# Mutating a minibinder against ribonuclease VapC

The target is ribonuclease VapC from Streptomycetaceae: MIYLLDTNVVSEITTRPKPAPAVVAWARSVPSTGLYLSVITIAEIEAGIAATPDLVRRAVFERALESIRVDYSDRIAAVGEQEALAYLALHRKLKSTGTSIDPPDALIAATALANGWTLVSRNVKHLARTGALLLNPWEYEG

The starting binder has 87 residues: SLAEEFERIKAEREELLLERPDSPAGKRYLSSAEDVLVTYAAYKAYSDDDDDDDDDDEEEFKALAENRIPKYRRLREEYLEERRAAQ

Structure prediction before any mutation:
């Protein structure tokens, strides 16, 4: 089973000093080979680093991003043709229902949809309208 | 203590560099060592500053460094297991 982690989940398990115990327990319960990221998550983390003015903080998070690249080196999902087609279909669906989902989140959801993966996120109510399979690791009970 | 763990990890990293690891497990282990060392250096930078406004940053990076040590230990064990199996 393959789980696509959204950006907030990745940040929780990699850069939060005191991550939620449920999220940590869930992440350890899944074989690492089943944990995937979107290239969009990499871009979002890069953007957050670029917006960080404190050089000491920036250095720590640049190092953390490099560790993410190493840890997930063969499990970073690209936005290829099938993901792009899924994204445009999702965008039309959300527009027709008046639903607003930020483009990075919609691209990540489209990646999960295109691949039949489970999208792992805290925001399952918000993302439910995408039709993606969803899991909220903050609700994990062991 | 965190300072003792830092010195041990620093020494273990220096030994690892002499081996020049190029396997995925070796790369992950080396990367995790760098992660701990950079985070600890940040903690010390805020700790040495007399400015009271960075107490939250000091505690943040202390906790982050402590949090990264278990991952470092797991990755080290995976690497040592891999190396032993290859002999």
């Amino acid at each position: 089973m393959i789980y696509l982690l959204d950006t907030n989940v990745v940040s929780e398990i990699t850069t939060r000093p005191k991550p939620a115990p449920a999220v940590v327990a869930w992440a350890r319960s899944v074989p690492s080979t089943g944990l995937y990221l979107s290239v969009i998550t990499i871009a979002e983390i890069e953007a957050g680093i670029a917006a960080t003015p404190d050089l000491v903080r920036r250095a720590v998070f640049e190092r953390a991003l490099e560790s993410i690249r190493v840890d997930y080196s063969d499990r970073i999902a690209a936005v290829g043709e099938q993901e792009a087609l899924a994204y445009l279909a999702l965008h039309r669906k959300l527009k027709s229902t008046g639903t607003s989902i930020d483009p990075p989140d919609a691209l990540i959801a489209a990646t999960a949809l295109a691949n039949g993966w489970t999208l792992v996120s805290r925001n399952v109510k918000h993302l439910a309208r995408t039709g993606a399979l969803l899991l909220n690791p903050w609700e994990y009970e062991g | 203590s965190l300072a003792e763990e830092f010195e041990r990890i620093k020494a273990e990293r220096e030994e690892l560099l002499l081996e020049r690891p190029d396997s995925p497990a070796g790369k992950r282990y080396l990367s995790s060592a760098e992660d701990v060392l950079v985070t600890y250096a940040a903690y010390k930078a805020y700790s040495d500053d007399d400015d009271d406004d960075d107490d939250d940053d000091e505690e943040e990076f202390k906790a982050l460094a402590e949090n990264r040590i278990p991952k470092y230990r797991r990755l080290r064990e995976e690497y040592l297991e891999e190396r032993r199996a290859a002999q």

The target site combines a helical stretch from V56 to D71, the preceding loop residue D54, and a patch from T14 to P19 that runs from helix into loop. The binder meets it with helices 2 and 3. All structures and binding effects here are computed estimates that only experiments could confirm. Each design mutates the current lead, which is initially the starting binder.

Design 1. E4A, in binder helix 1, leaves predicted binding essentially unchanged. Neither glutamate nor alanine makes a lasting contact with the target, and the starting binder remains the lead.

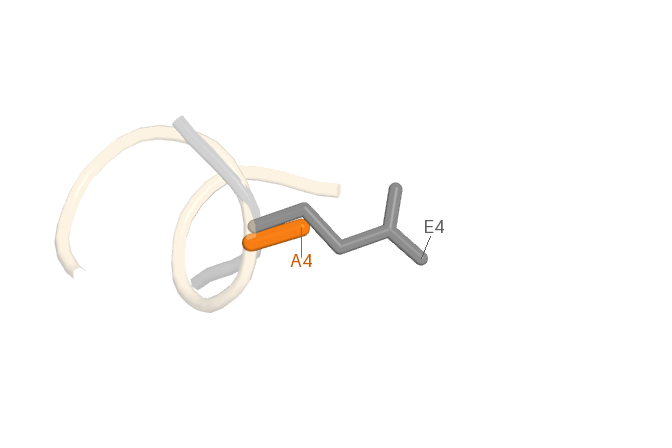
Binder mutation E4A, with no target residue close enough to draw; close-ups show the old side chain in gray, the new one in orange and target residues in blue. The close-ups each come from a single predicted structure, whose polar contacts are dashed; the description keeps to bonds found in a majority of the models.

Design 2. With D57W in helix 3, predicted affinity decreases sharply. The aspartate forms a salt bridge with target R57, although it lies near the like-charged target D54. Tryptophan packs against target R57 and F61, but that bridge goes, as does the one from binder E60 to the same arginine. The new packing apparently cannot replace charge pairing.

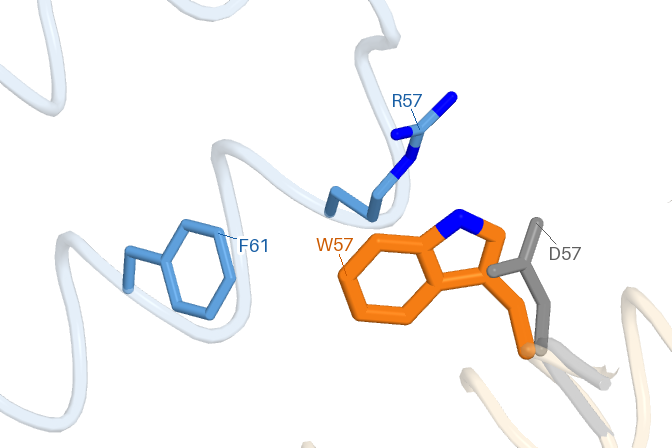
Binder D57W with target R57 and F61.

Design 3. A63L, in helix 3, improves predicted binding. Alanine only grazes target P17, whereas leucine rests against both P17 and K18, and binder N67 gains a hydrogen bond to the P17 backbone. A longer nonpolar side chain probably suits the proline ring and the lysine's hydrocarbon stem. This design becomes the current lead.

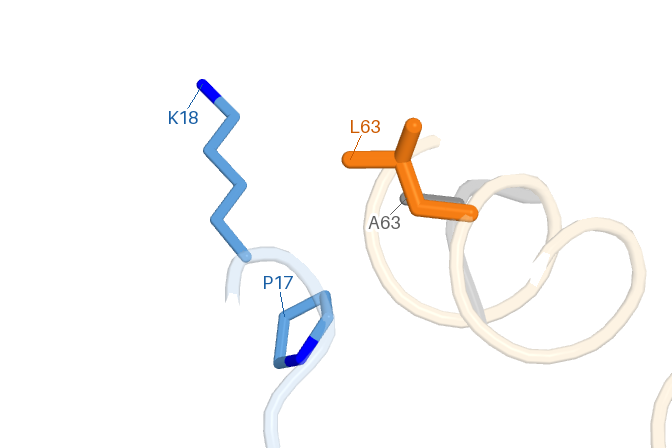
Binder A63L with target P17 and K18.

Design 4. F61Q, in helix 3, ranks worse than the current lead. Phenylalanine lies against target R57 and V60, while glutamine hardly reaches V60. Contacts also rearrange along binder helix 2, where D35 gains a salt bridge to target R63, but the loss of a broad nonpolar surface is the likelier cause.

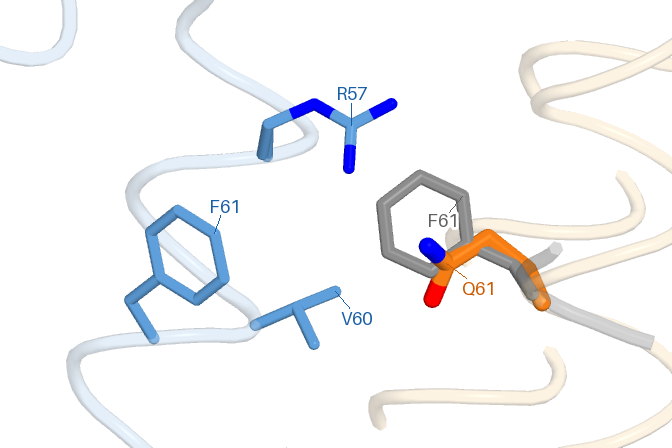
Binder F61Q with target R57, V60 and F61.

Design 5. For A42R, in helix 2, predicted binding is greatly reduced. Alanine sits at the edge of contact with target V56 and V60. The mutant yields no reliable pose, so we can only infer that a long, charged side chain fits poorly beside these valines.

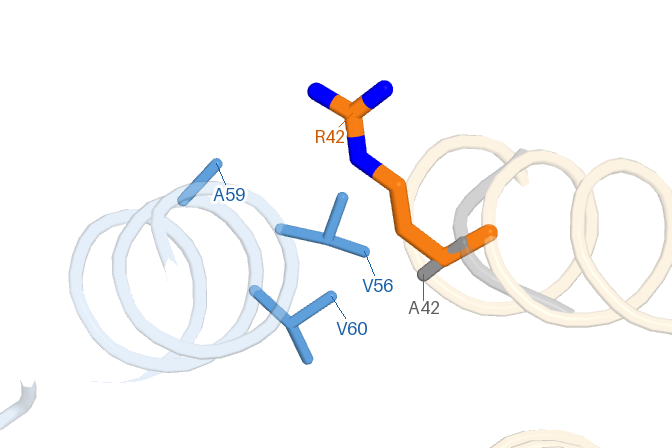
Binder A42R with target V56, A59 and V60.

Design 6. V38F, in helix 2, lowers predicted affinity. Phenylalanine keeps the valine's packing on target V60 and R63 and adds A59, but binder S31 loses its hydrogen bond to R63. The ring may disturb the arginine, so touching more of the target need not help.

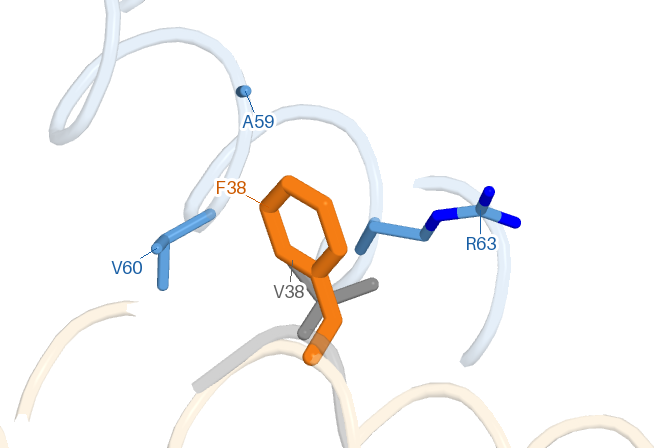
Binder V38F with target A59, V60 and R63.

Design 7. N67W, in helix 3, ranks far worse. Tryptophan trades the asparagine's hydrogen bond to the target P17 backbone for packing on target P19 and V24, and binder L63 loses contact with P17. A small polar group seems to suit this loop's backbone better than a bulky ring.

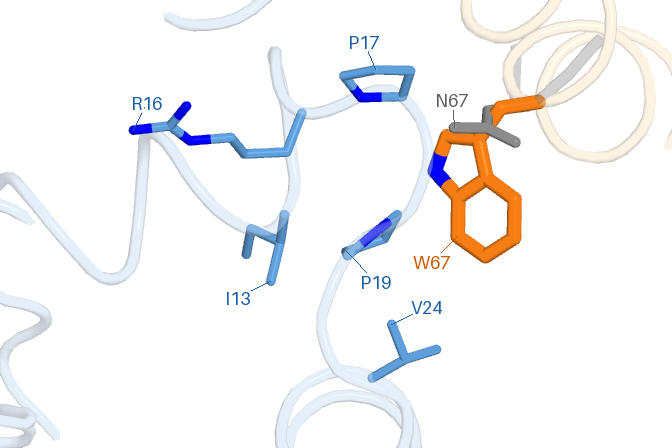
Binder N67W with target I13, R16, P17, P19 and V24.

Design 8. Combining F61W and K71H in helix 3 causes a large decrease in predicted affinity. Tryptophan still packs on target R57 and V60, while histidine replaces the lysine's salt bridge to target D71 with a hydrogen bond. Binder E60 also loses its bridge to target R57. Weaker charge pairing is a plausible cause, but neither mutation can be blamed individually.

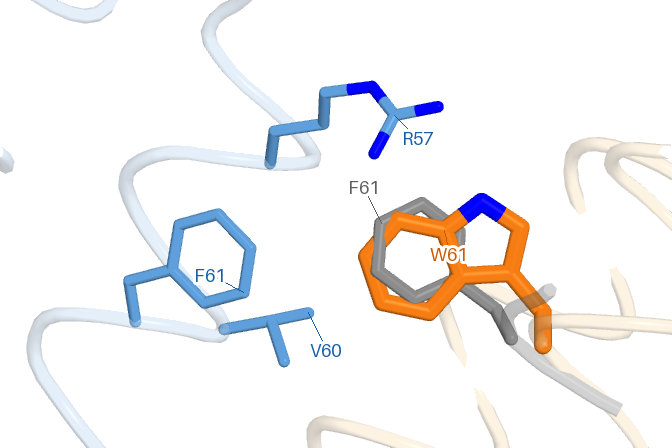
Binder F61W with target R57, V60 and F61.

Design 9. L64F, in helix 3, reduces predicted binding. Leucine packs on target T15 and P17, and phenylalanine keeps both while adding R16. Farther away, binder R28 loses its packing on target D71 and binder D35 gains polar contacts. These changes offer no clear explanation, though the rigid ring may fit the loop less well.

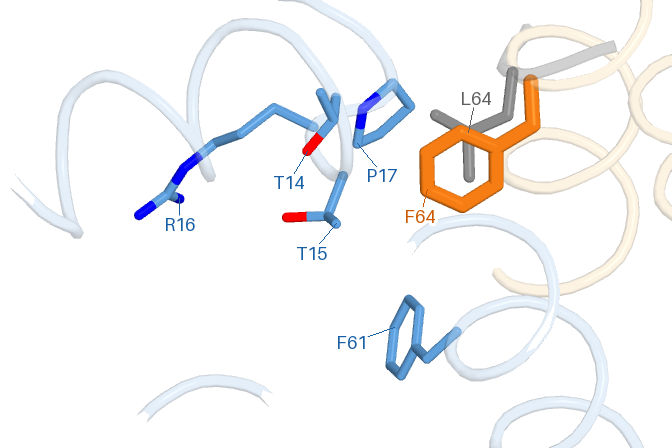
Binder L64F with target T14, T15, R16, P17 and F61.

Design 10. R28S and T39I, both in helix 2, together leave predicted affinity about the same. Serine exchanges the arginine's packing on target V70 and D71 for a hydrogen bond to D71, and isoleucine, like threonine, only brushes target V60. Gains and losses around target R63 may offset each other. The A63L design remains the lead.

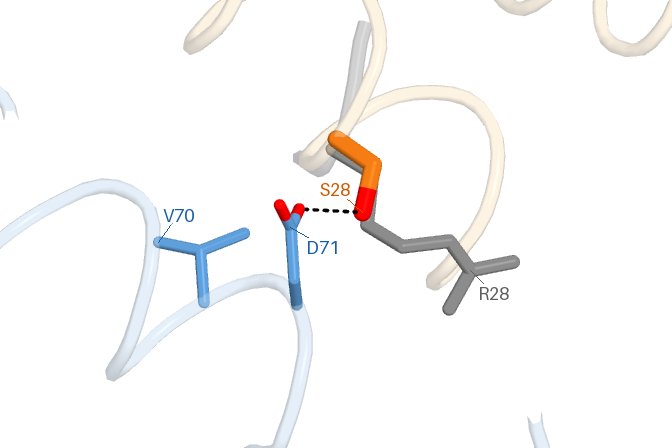
Binder R28S with target V70 and D71.

Design 11. V38N in helix 2, paired with E60Y in helix 3, ranks far worse. The first puts a polar amide where valine packed on target V60 and R63, and the second removes the charge that paired with target R57. Either could be costly, but no dependable pose emerges and their effects cannot be separated.

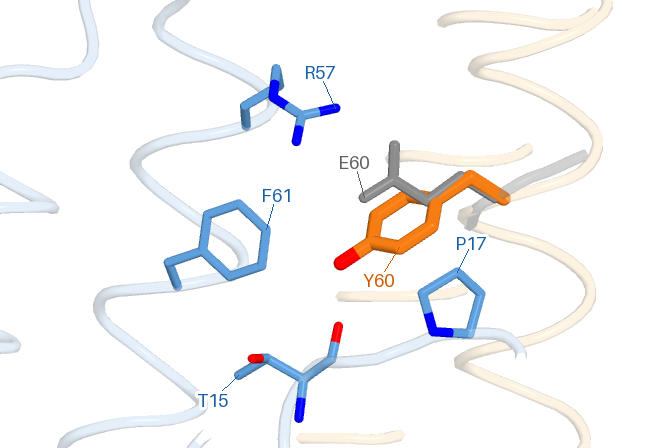
Binder E60Y, laid onto the earlier design's pose, with target T15, P17, R57 and F61.

Design 12. With L63E in helix 3, predicted affinity decreases. Glutamate keeps the packing on target K18 and adds a salt bridge to it, but both this position and binder L64 lose contact with target P17. As the earlier alanine comparison suggests, covering the proline seems to matter, and an exposed ion pair is a poor substitute.

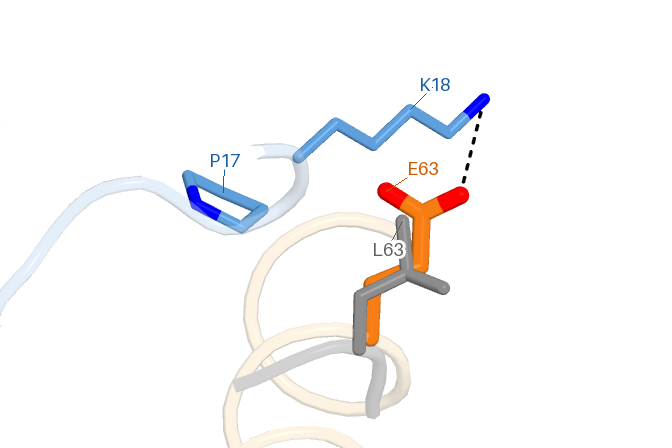
Binder L63E with target P17 and K18.

Design 13. E60R, in helix 3, strongly reduces predicted binding. Packing on target P17 survives, but the salt bridge to target R57 gives way to neighboring positive charges. Repulsion likely adds to the cost of losing the pair, and the need for an acid here would also fit design 11.

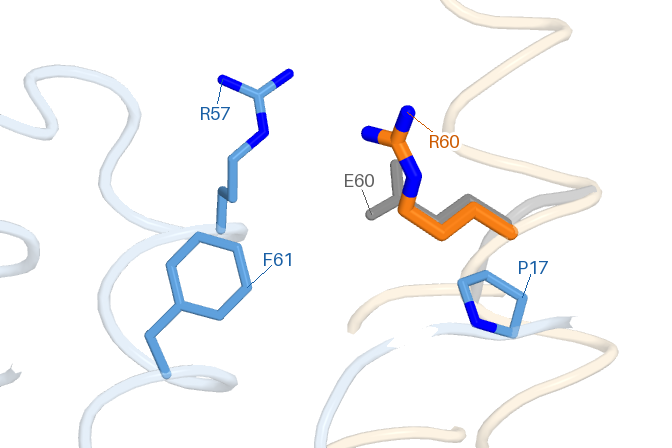
Binder E60R with target P17, R57 and F61.

Design 14. E34I, in helix 2, ranks worse. In the current lead, glutamate both packs against target R63 and forms a salt bridge with it. Isoleucine keeps only the packing, and a new contact between binder T39 and target V60 apparently does not make up for the missing charge.

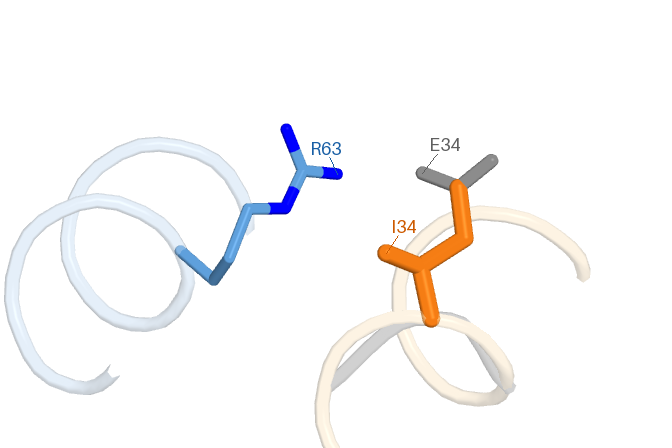
Binder E34I with target R63.

Design 15. R68K and L75F, both in helix 3, increase predicted affinity. Lysine gives up the arginine's hydrogen bond to the target T14 backbone and only skims target T14, V60 and A64. Phenylalanine packs on target D71, where leucine had no stable contact. Binder D35 and K71 gain contacts with target S67 as binder S31 loses its hydrogen bond there, and binder T39 settles against target V60. Binder R74 also no longer lies near the like-charged target R28. Broader packing may explain the gain, though neither mutation is tested alone. Both join A63L in the current lead.

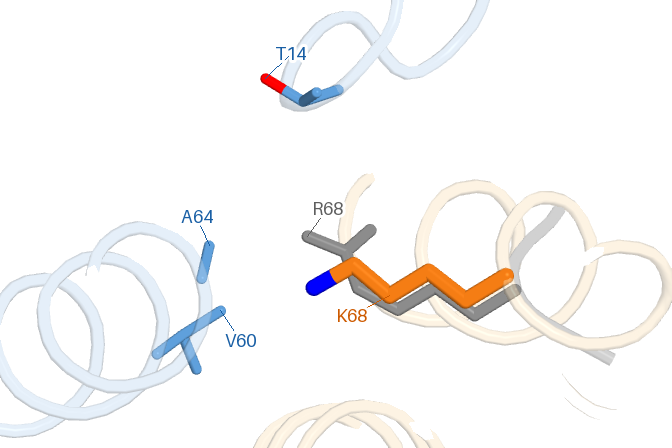
Binder R68K with target T14, V60 and A64.

Design 16. For N67I, in helix 3, predicted affinity decreases steeply. Asparagine now hydrogen-bonds to the backbone of target R16 and P17, which the isoleucine side chain cannot do. It packs on target I13 and V24 instead, the binder shifts, and binder D57 loses its salt bridge to target R57. As with tryptophan, nonpolar contacts seem unable to replace backbone hydrogen bonding.

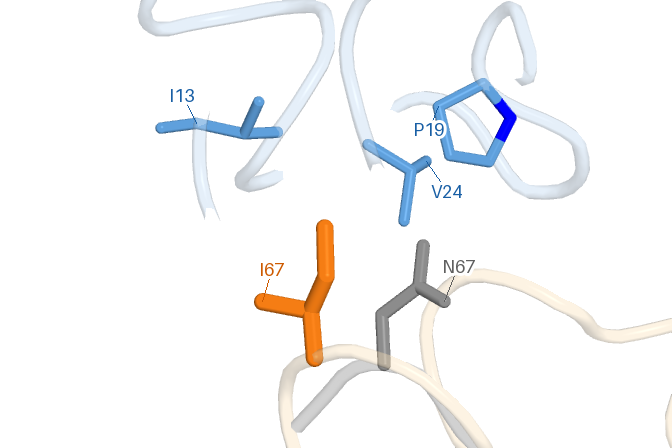
Binder N67I, with the old binder laid onto the new pose, and target I13, P19 and V24.

Design 17. E12H, in helix 1, leaves predicted binding about where it was. Neither side chain engages the target consistently, and the current lead stays.

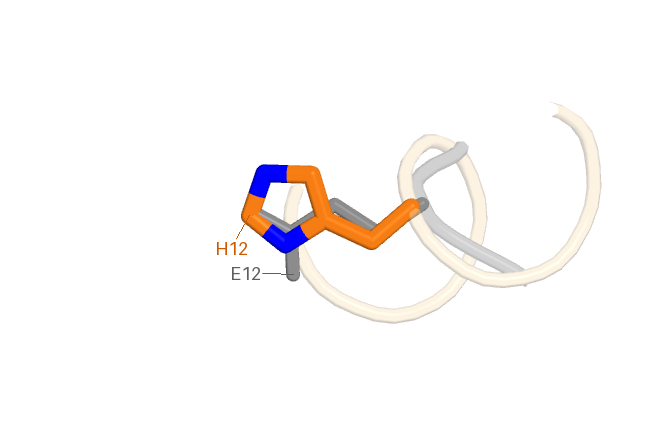
Binder E12H, with no target residue close enough to draw.

The best overall is design 15, which carries A63L, R68K and L75F, ranks better than the start and has a confidently predicted interface.

Its sequence is: SLAEEFERIKAEREELLLERPDSPAGKRYLSSAEDVLVTYAAYKAYSDDDDDDDDDDEEEFKLLAENKIPKYRRFREEYLEERRAAQ

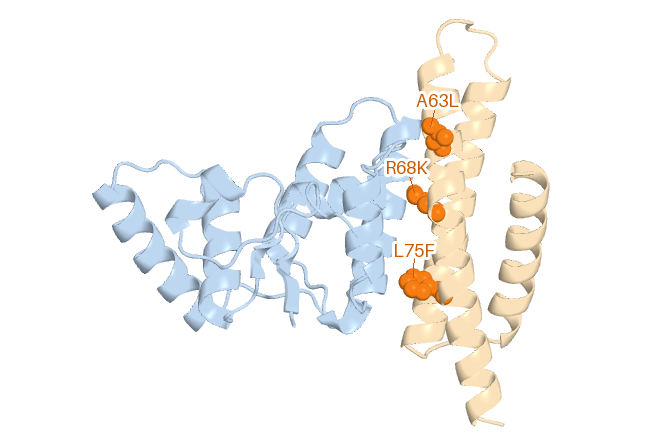
The final complex, with the target in pale blue, the binder in pale orange and side chains that differ from the start as orange spheres.

For this target, the predictions favor acids facing its arginines: binder D57 and E60 at target R57, and binder E34 at target R63. Around target V56 and V60, they favor a close nonpolar fit, with binder F61, a compact V38 and a small A42. At the target's P17 loop, they favor leucines at binder positions 63 and 64, with N67 hydrogen-bonding to the backbone. Near target S67 and D71, the best design keeps binder K71 and adds F75, the latter supported only in combination with K68.

The predictions argue against removing or reversing those acidic charges, placing a large charged residue at binder position 42, putting phenylalanine at 38 or 64, or trading N67 for a hydrophobic side chain. Additional contacts appear to help only when the existing fit and key polar partners survive.